The target is a carboxymuconolactone decarboxylase family protein from Xanthobacter.

Target sequence: MGKAVSRSDPFNAPIQKMLAEHIWEDVWSRSELSPKLRSIVVIAFLIALDKPEELALHLRAALGNGCSVEELREVMIQAIAYCGAPTALAAIRVSNSVLRSEIVAMREQG

Starting antibody Fv, numbered sequentially along each chain: VH: QVQLVQSGAEVKKPGSSVKVSCKASGGSIKSANLVFSWVRQAPGQGLEWMGGINANDGKTNYAQKFQGRVTITADESTSTAYMELSSLRSEDTAVYYCARLRPPFYIAVWGQGTTVTVSS VL: DIQMTQSPSSVSTSVGDRVTITCRASQDIHMFLAWYQQKPGKAPKLLIYDATKLQSGVPSRFSGSGSGTDFTLTISTLQPEDFATYYCQQNFTFIYTFGGGTKVDIK

Predicted starting complex, target first:
């Protein structure tokens, strides 16, 4: 039965509580770094650690936090230099999938 | 934990406006990264997303149905969001919920709801 | 605005039954879908986020599946407390539209 991350068994329940409550409430509420900058920072970590599923989620969240698609492109470009081309290309593939509409709009606006 | 407390019930006449408040609080919880949504539910009906605001930069989004009639604002310093609905009709009778989102912007916390009754 | 089409609109069922509720998006929303439970007189409660991930404290009899445009909420063995109305919501765009709801009633 050890299938879901959110299961209520005695092992998983405290872990899920820590992740859900403390990461989002305690870290993201801190004002010293804006939500926009926090999104860029977490995206950089997820690229470097090669975590495509979480990267997809945070790319969309970054738009909601005020990042532009152009800024996200610049993060990908910087990743080529610091994470290597294979890792950066994996991140770019995720971006092309979840940011498709915004990328198309960018091209049409010039 | 974070709590959302909404203003009290309202009885309004057709053609008037209503402004509902929603204050986020919860002991030591910081309000710096608050994204609010407003959702309504008419009697016996489903949930209807109206609009939302990111309290940090003031950016708003409105459902097409409410564009032009709803105005959502926020006061970051008090962690309070406001929803004003104008030109009220009897069809606007509903419970109005505020909700706080977390990325990727699903609703994690709901207010208690505010009943707005529009009648002549 | 993305339209979310939920079916069925209601189901009459018994404790112990398997219940399946579907949600279809008018465009590709990848995994950006949540499921909520609402009981009469109460605010909705988050059950599932990111299409398949159970919210903390939600029993494992609830599961979500799907991606893209077609999504399913399944209650494997219905319990008395599960009689409620269920809603899907997309969060791919910033106009966070809900499905029309599915009322699960006792037969």

All structures and binding effects here come from computation, not measurement.

Consider heavy-chain N33->L, which is predicted to leave binding about the same. The asparagine only grazes target W28, S29 and N65, while the leucine rests against W28 in a shifted pose. The new hydrophobic contact brings no clear benefit, so the starting design remains the baseline.

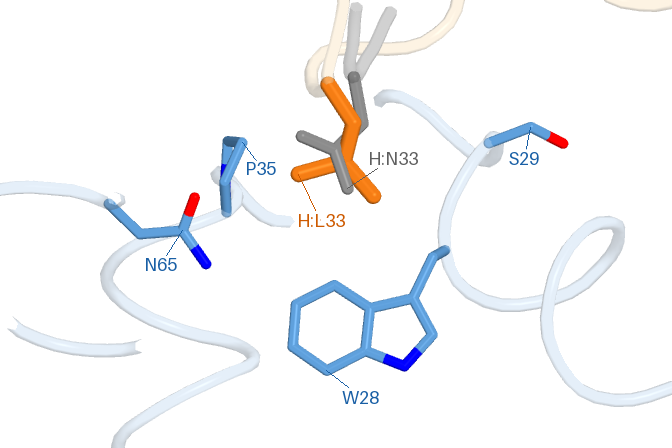
Heavy-chain N33->L, with the old side chain in gray, the new one in orange, and target W28, S29, P35 and N65 in blue. Each close-up shows one of several predicted models, with close polar atoms joined by dashes; the description keeps to bonds found in a majority of the models.

Introducing light-chain F92->M lowers predicted affinity. Both residues lie against target R60 and hydrogen-bond to it through their backbone, and methionine also reaches target V98 as the pose shifts. A flat ring may suit the arginine better than a flexible chain does.

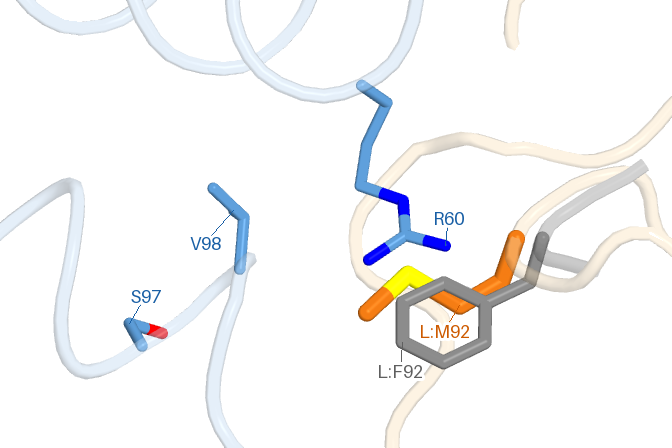
Light-chain F92->M beside target R60, S97 and V98.

Light-chain F32->V against the baseline: the predicted advantage goes to the baseline. Phenylalanine spans target L57 and R60, but valine reaches only L57. The pose moves, and although light-chain F92 gains target V98, light-chain H30 loses its hydrogen bond to the target S97 backbone and light-chain M31 leaves L57. Valine seems too small for this site.

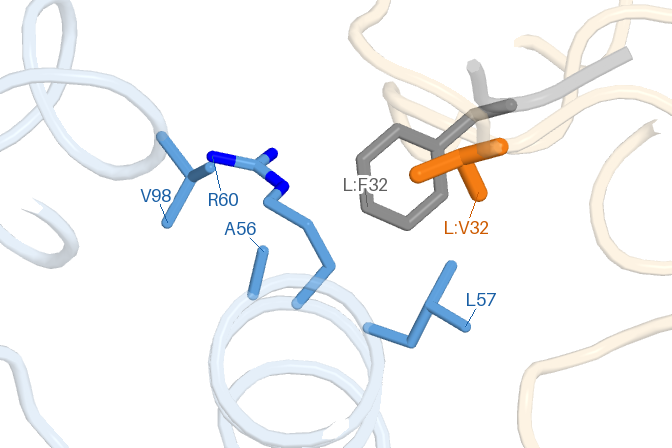
Light-chain F32->V with target A56, L57, R60 and V98.

The light-chain F92->H mutant is expected to bind less strongly. The pose shifts, yet histidine keeps both the backbone hydrogen bond and the packing with target R60, so the contacts alone do not explain the loss. With methionine also falling short, the position may prefer a side chain that is both aromatic and hydrophobic.

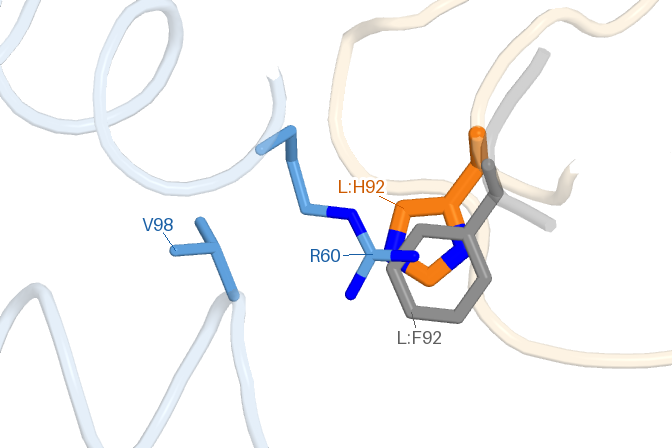
Light-chain F92->H near target R60 and V98.

Consider heavy-chain A32->Y + heavy-chain F105->H + light-chain L54->Y, which leaves modelled binding roughly unchanged. In a shifted pose, heavy-chain Y32 settles against target S29, where alanine only brushed P35. Heavy-chain H105 gives up the phenylalanine's packing with target A61 and G64, and heavy-chain R102 leaves target W24. Light-chain position 54 stays peripheral. Gains and losses may cancel, and none of these swaps is kept.

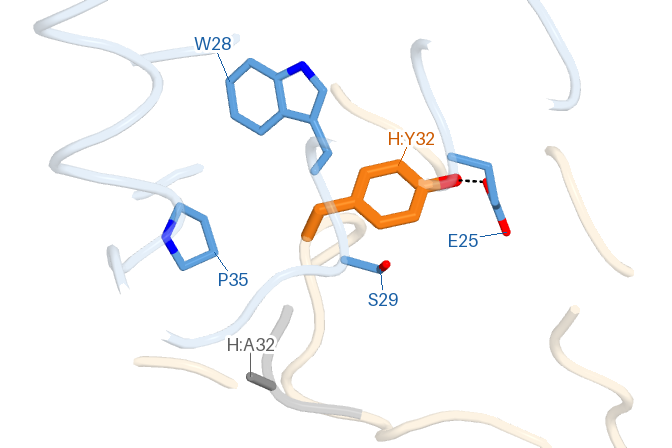
Heavy-chain A32->Y, with the old binder laid onto the new pose, near target E25, W28, S29 and P35.

Introducing heavy-chain P103->F + light-chain D50->Y + light-chain Q55->E raises predicted affinity, and this mutant becomes the baseline. Where the proline touched target W24, heavy-chain F103 sits among target W28, H58, A61 and N65. Light-chain D50 only lay against target L57, whereas Y50 covers E53 and L57 and hydrogen-bonds to their backbone. Light-chain E55 makes no lasting contact.

As the pose adjusts, heavy-chain F105 gains target N65 and light-chain F32 gains V98, while heavy-chain N54 loses its hydrogen bond to target G64 and light-chain M31 leaves L57. The new rings plausibly bury more surface, and removing an aspartate near target E53 and E54 may ease repulsion, but this mutant cannot assign credit to any one swap.

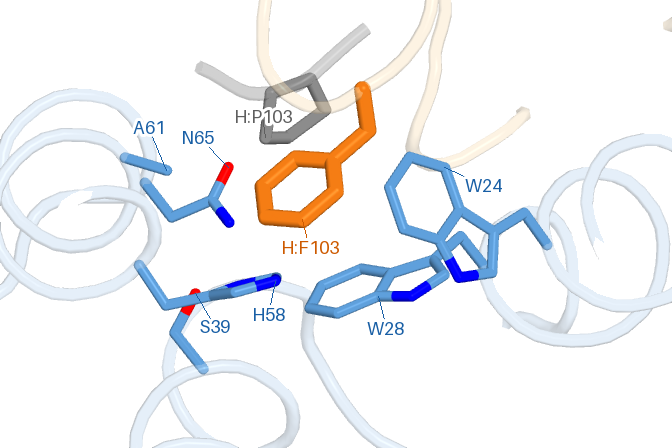
Heavy-chain P103->F among target W24, W28, S39, H58, A61 and N65.

Heavy-chain P104->G against the baseline: computed binding favors the baseline. Proline leans on target W24 and L57, while glycine instead makes a backbone hydrogen bond to target N65, as does heavy-chain F103. In the altered pose, F103 loses target H58 and A61, and heavy-chain F105 loses G64. The rigid proline probably holds its aromatic neighbors in place.

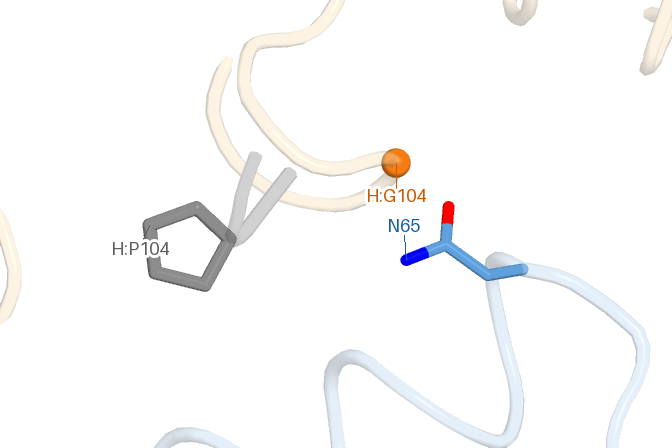
Heavy-chain P104->G near target N65, with the old binder laid onto the new pose.

The light-chain T52->K mutant is predicted to bind more strongly and is carried forward. Threonine only skims target A4, but lysine forms a salt bridge with target E53. Its length and positive charge appear well matched to this acidic stretch of helix.

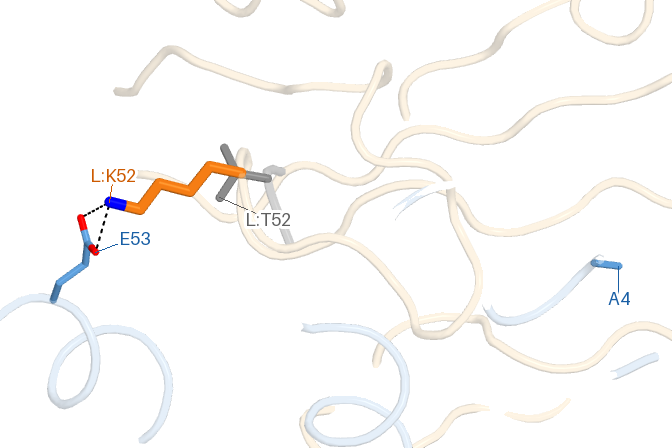
Light-chain T52->K with target A4 and E53.

Consider heavy-chain N33->L on this newer baseline, where it again leaves predicted binding about level. Asparagine makes glancing contact with target P35, and leucine nestles against both W28 and P35. The added packing does not translate into a clear gain, and the swap is not adopted here.

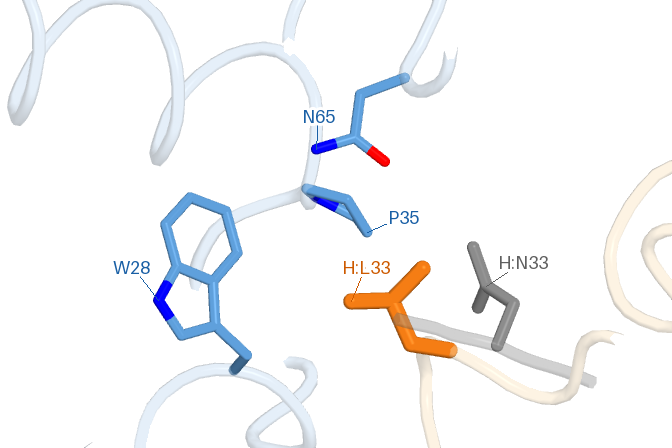
Heavy-chain N33->L beside target W28, P35 and N65.

Introducing light-chain F92->P sharply lowers predicted affinity. The backbone hydrogen bond to target R60 survives, but the packing against that arginine disappears, and heavy-chain R102 loses its packing with target E25. The hydrogen bond alone seems insufficient, and proline may also strain the loop.

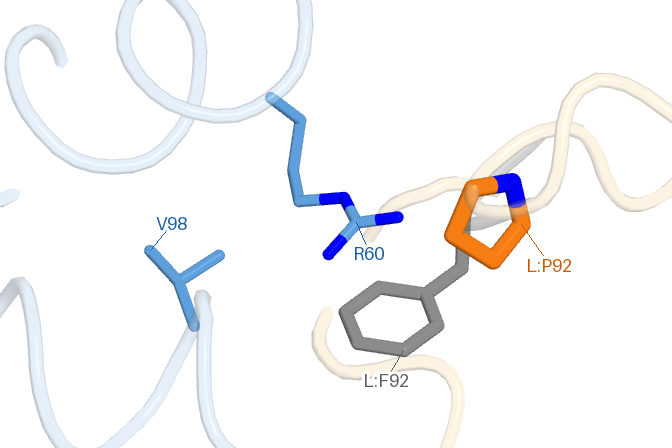
Light-chain F92->P next to target R60 and V98.

Heavy-chain S31->Q + heavy-chain R102->E against the baseline: the baseline has the modelled advantage. Position 31 hardly reaches target S29 with either residue. R102 lies along target E25 and forms a salt bridge with it, whereas E102 sets one negative charge beside another. Heavy-chain N33 gains target P35, and light-chain F32 loses V98. Repulsion is the likeliest cause, though neither swap is tested alone.

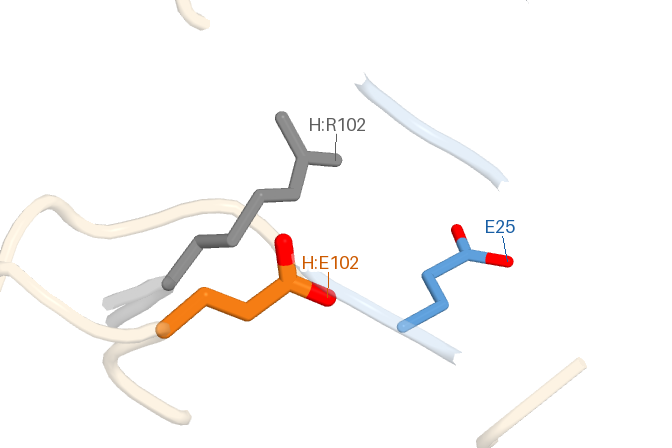
Heavy-chain R102->E beside target E25.

The heavy-chain P104->M + light-chain K52->E mutant is expected to bind more weakly. Methionine meets target G64 where proline met L57, and the salt bridge to target E53 becomes a close approach of like charges. The pose shifts, moving heavy-chain F105 from target G64 and N65 to L57 and R60, and heavy-chain R102 loses its packing with E25. Either the charge reversal or the rearranged loop could be responsible.

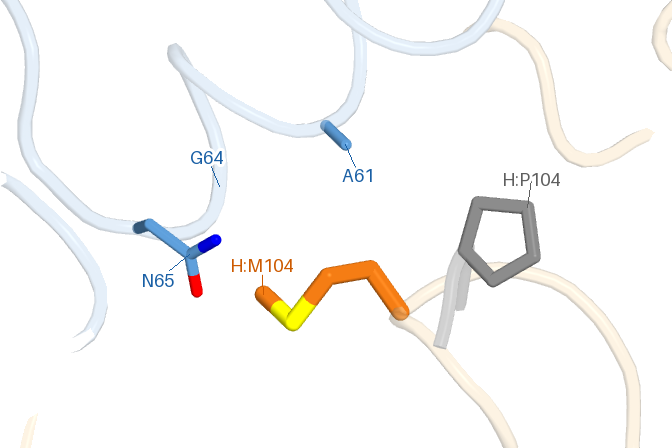
Heavy-chain P104->M, with the old binder laid onto the new pose, near target A61, G64 and N65.

Consider heavy-chain N56->S + light-chain Y50->D + light-chain F92->G, which greatly worsens predicted binding. The mutant cannot be placed reliably on the target, so its contacts are unknown. In the baseline, heavy-chain N56 has no stable partner, while the light-chain rings cover target E53, L57 and R60. Stripping both rings and returning an acid near E53 plausibly accounts for the drop.

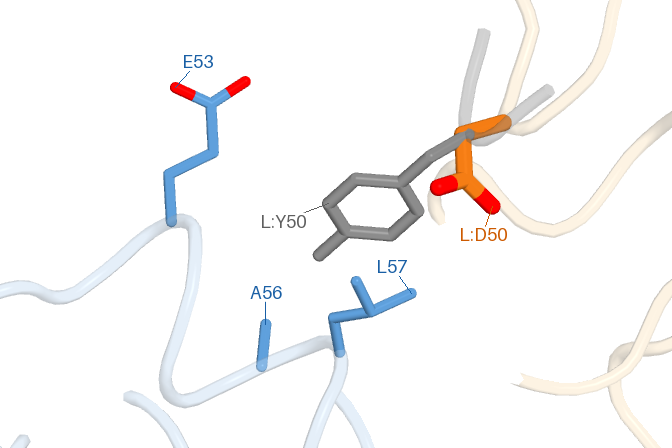
Light-chain Y50->D with target E53, A56 and L57.

Introducing light-chain Y50->R reduces computed affinity. Arginine stays against target L57 and forms a salt bridge with E54, but lacks the tyrosine's hydrogen bonds to the target backbone. Light-chain K52 and K53 both lose their salt bridges, and heavy-chain R102 loses its packing with target E25. New contacts from light-chain M31 to target A56 and L57, and from light-chain Y49 to target Q16, do not compensate. The arginine may compete with the lysines for an acidic patch they already serve.

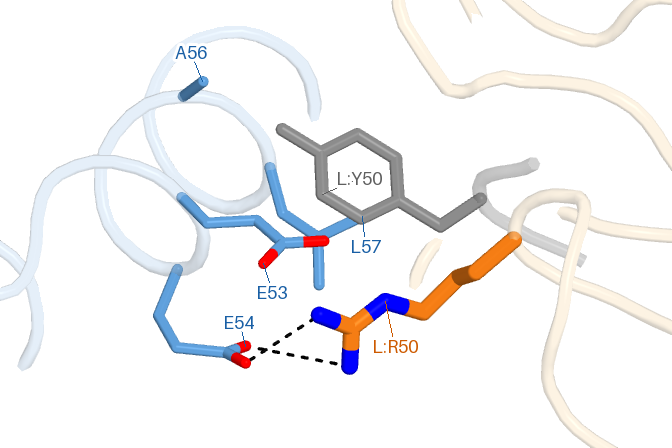
Light-chain Y50->R among target E53, E54, A56 and L57.

Light-chain H30->W against the baseline: a predicted tie. Histidine touches target V98, and tryptophan keeps that contact while adding packing and a hydrogen bond with S97. Elsewhere, heavy-chain R102 loses its packing with target E25. The larger ring seems tolerated without net benefit, and H30 stays.

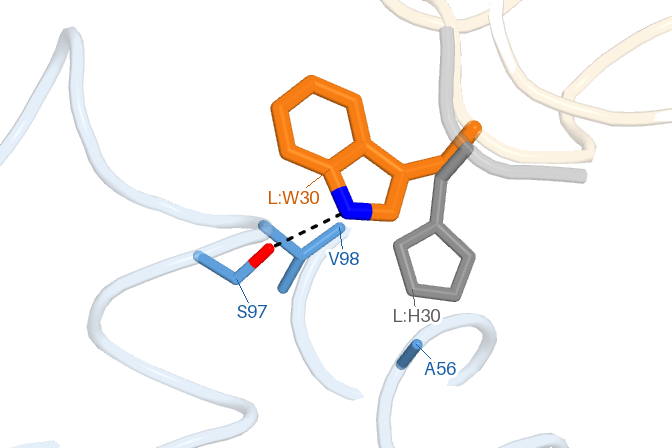
Light-chain H30->W near target A56, S97 and V98.

The light-chain K52->R mutant is expected to bind about as strongly as the baseline. Arginine reproduces the lysine's salt bridge with target E53, suggesting that a long, positive side chain is what matters here. K52 is retained.

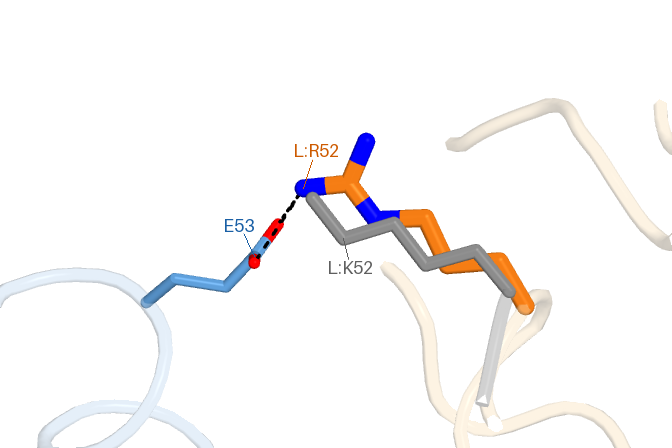
Light-chain K52->R beside target E53.

Consider heavy-chain N33->L + heavy-chain I107->M, which improves predicted binding and becomes the baseline. Leucine again replaces a faint touch on target P35 with packing against W28 and P35, while heavy-chain F105 loses target N65. Neither residue at position 107 holds a steady contact with the target. Since N33->L alone ties on the same baseline, M107 appears to matter, by itself or together with the leucine, but the contacts do not show how.

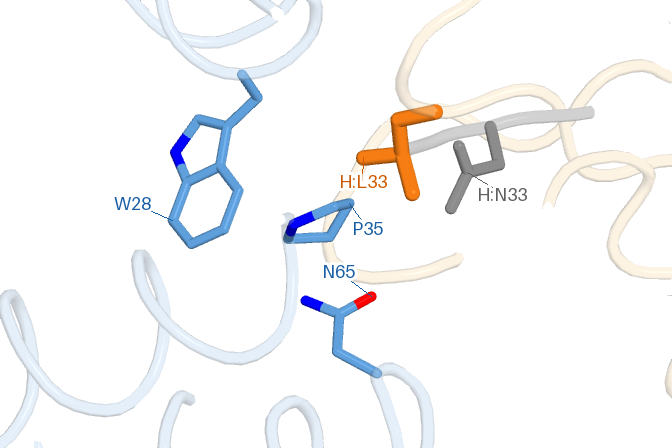
Heavy-chain N33->L with target W28, P35 and N65.

The best design overall carries heavy-chain N33->L + P103->F + I107->M and light-chain D50->Y + T52->K + Q55->E. It is predicted to bind far better than the starting design, and its interface is modelled with confidence.

Final sequences: VH: QVQLVQSGAEVKKPGSSVKVSCKASGGSIKSALLVFSWVRQAPGQGLEWMGGINANDGKTNYAQKFQGRVTITADESTSTAYMELSSLRSEDTAVYYCARLRFPFYMAVWGQGTTVTVSS VL: DIQMTQSPSSVSTSVGDRVTITCRASQDIHMFLAWYQQKPGKAPKLLIYYAKKLESGVPSRFSGSGSGTDFTLTISTLQPEDFATYYCQQNFTFIYTFGGGTKVDIK

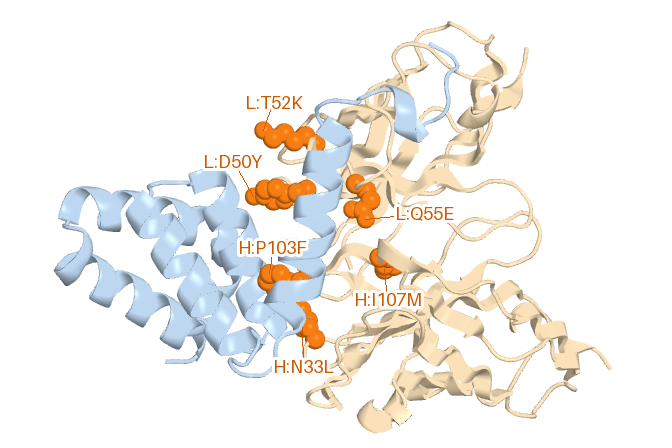
The whole final complex, with the target in pale blue, the binder in pale orange, and side chains that differ from the start as orange spheres.

Against this target, the predictions favor aromatic side chains along the helical surface from E53 to N65. Heavy-chain F103 sits among target W28, H58, A61 and N65, and heavy-chain F105 covers A61 and G64, with P104 apparently bracing the loop between them. Light-chain Y50 combines packing with hydrogen bonds to the backbone of target E53 and L57. Light-chain F32 and F92 both meet target R60, and phenylalanine outperforms every replacement tried at either position. Light-chain F94 covers target L63 and G64, though it is never varied.

The predictions also favor long, positive side chains facing the target's glutamates: lysine or arginine at light-chain 52 for E53, light-chain K53 for E54, and heavy-chain R100 for E25, the last two supported by contacts alone. Light-chain 30 accepts histidine or tryptophan, and heavy-chain L33, against target W28 and P35, comes with a gain only alongside M107.

The changes to avoid, by these predictions, are acids facing target E25 or E53, smaller or more polar replacements for light-chain F32 and F92, arginine in place of light-chain Y50, and loss of heavy-chain P104. An added contact does not guarantee better predicted binding, especially when neighboring residues lose theirs.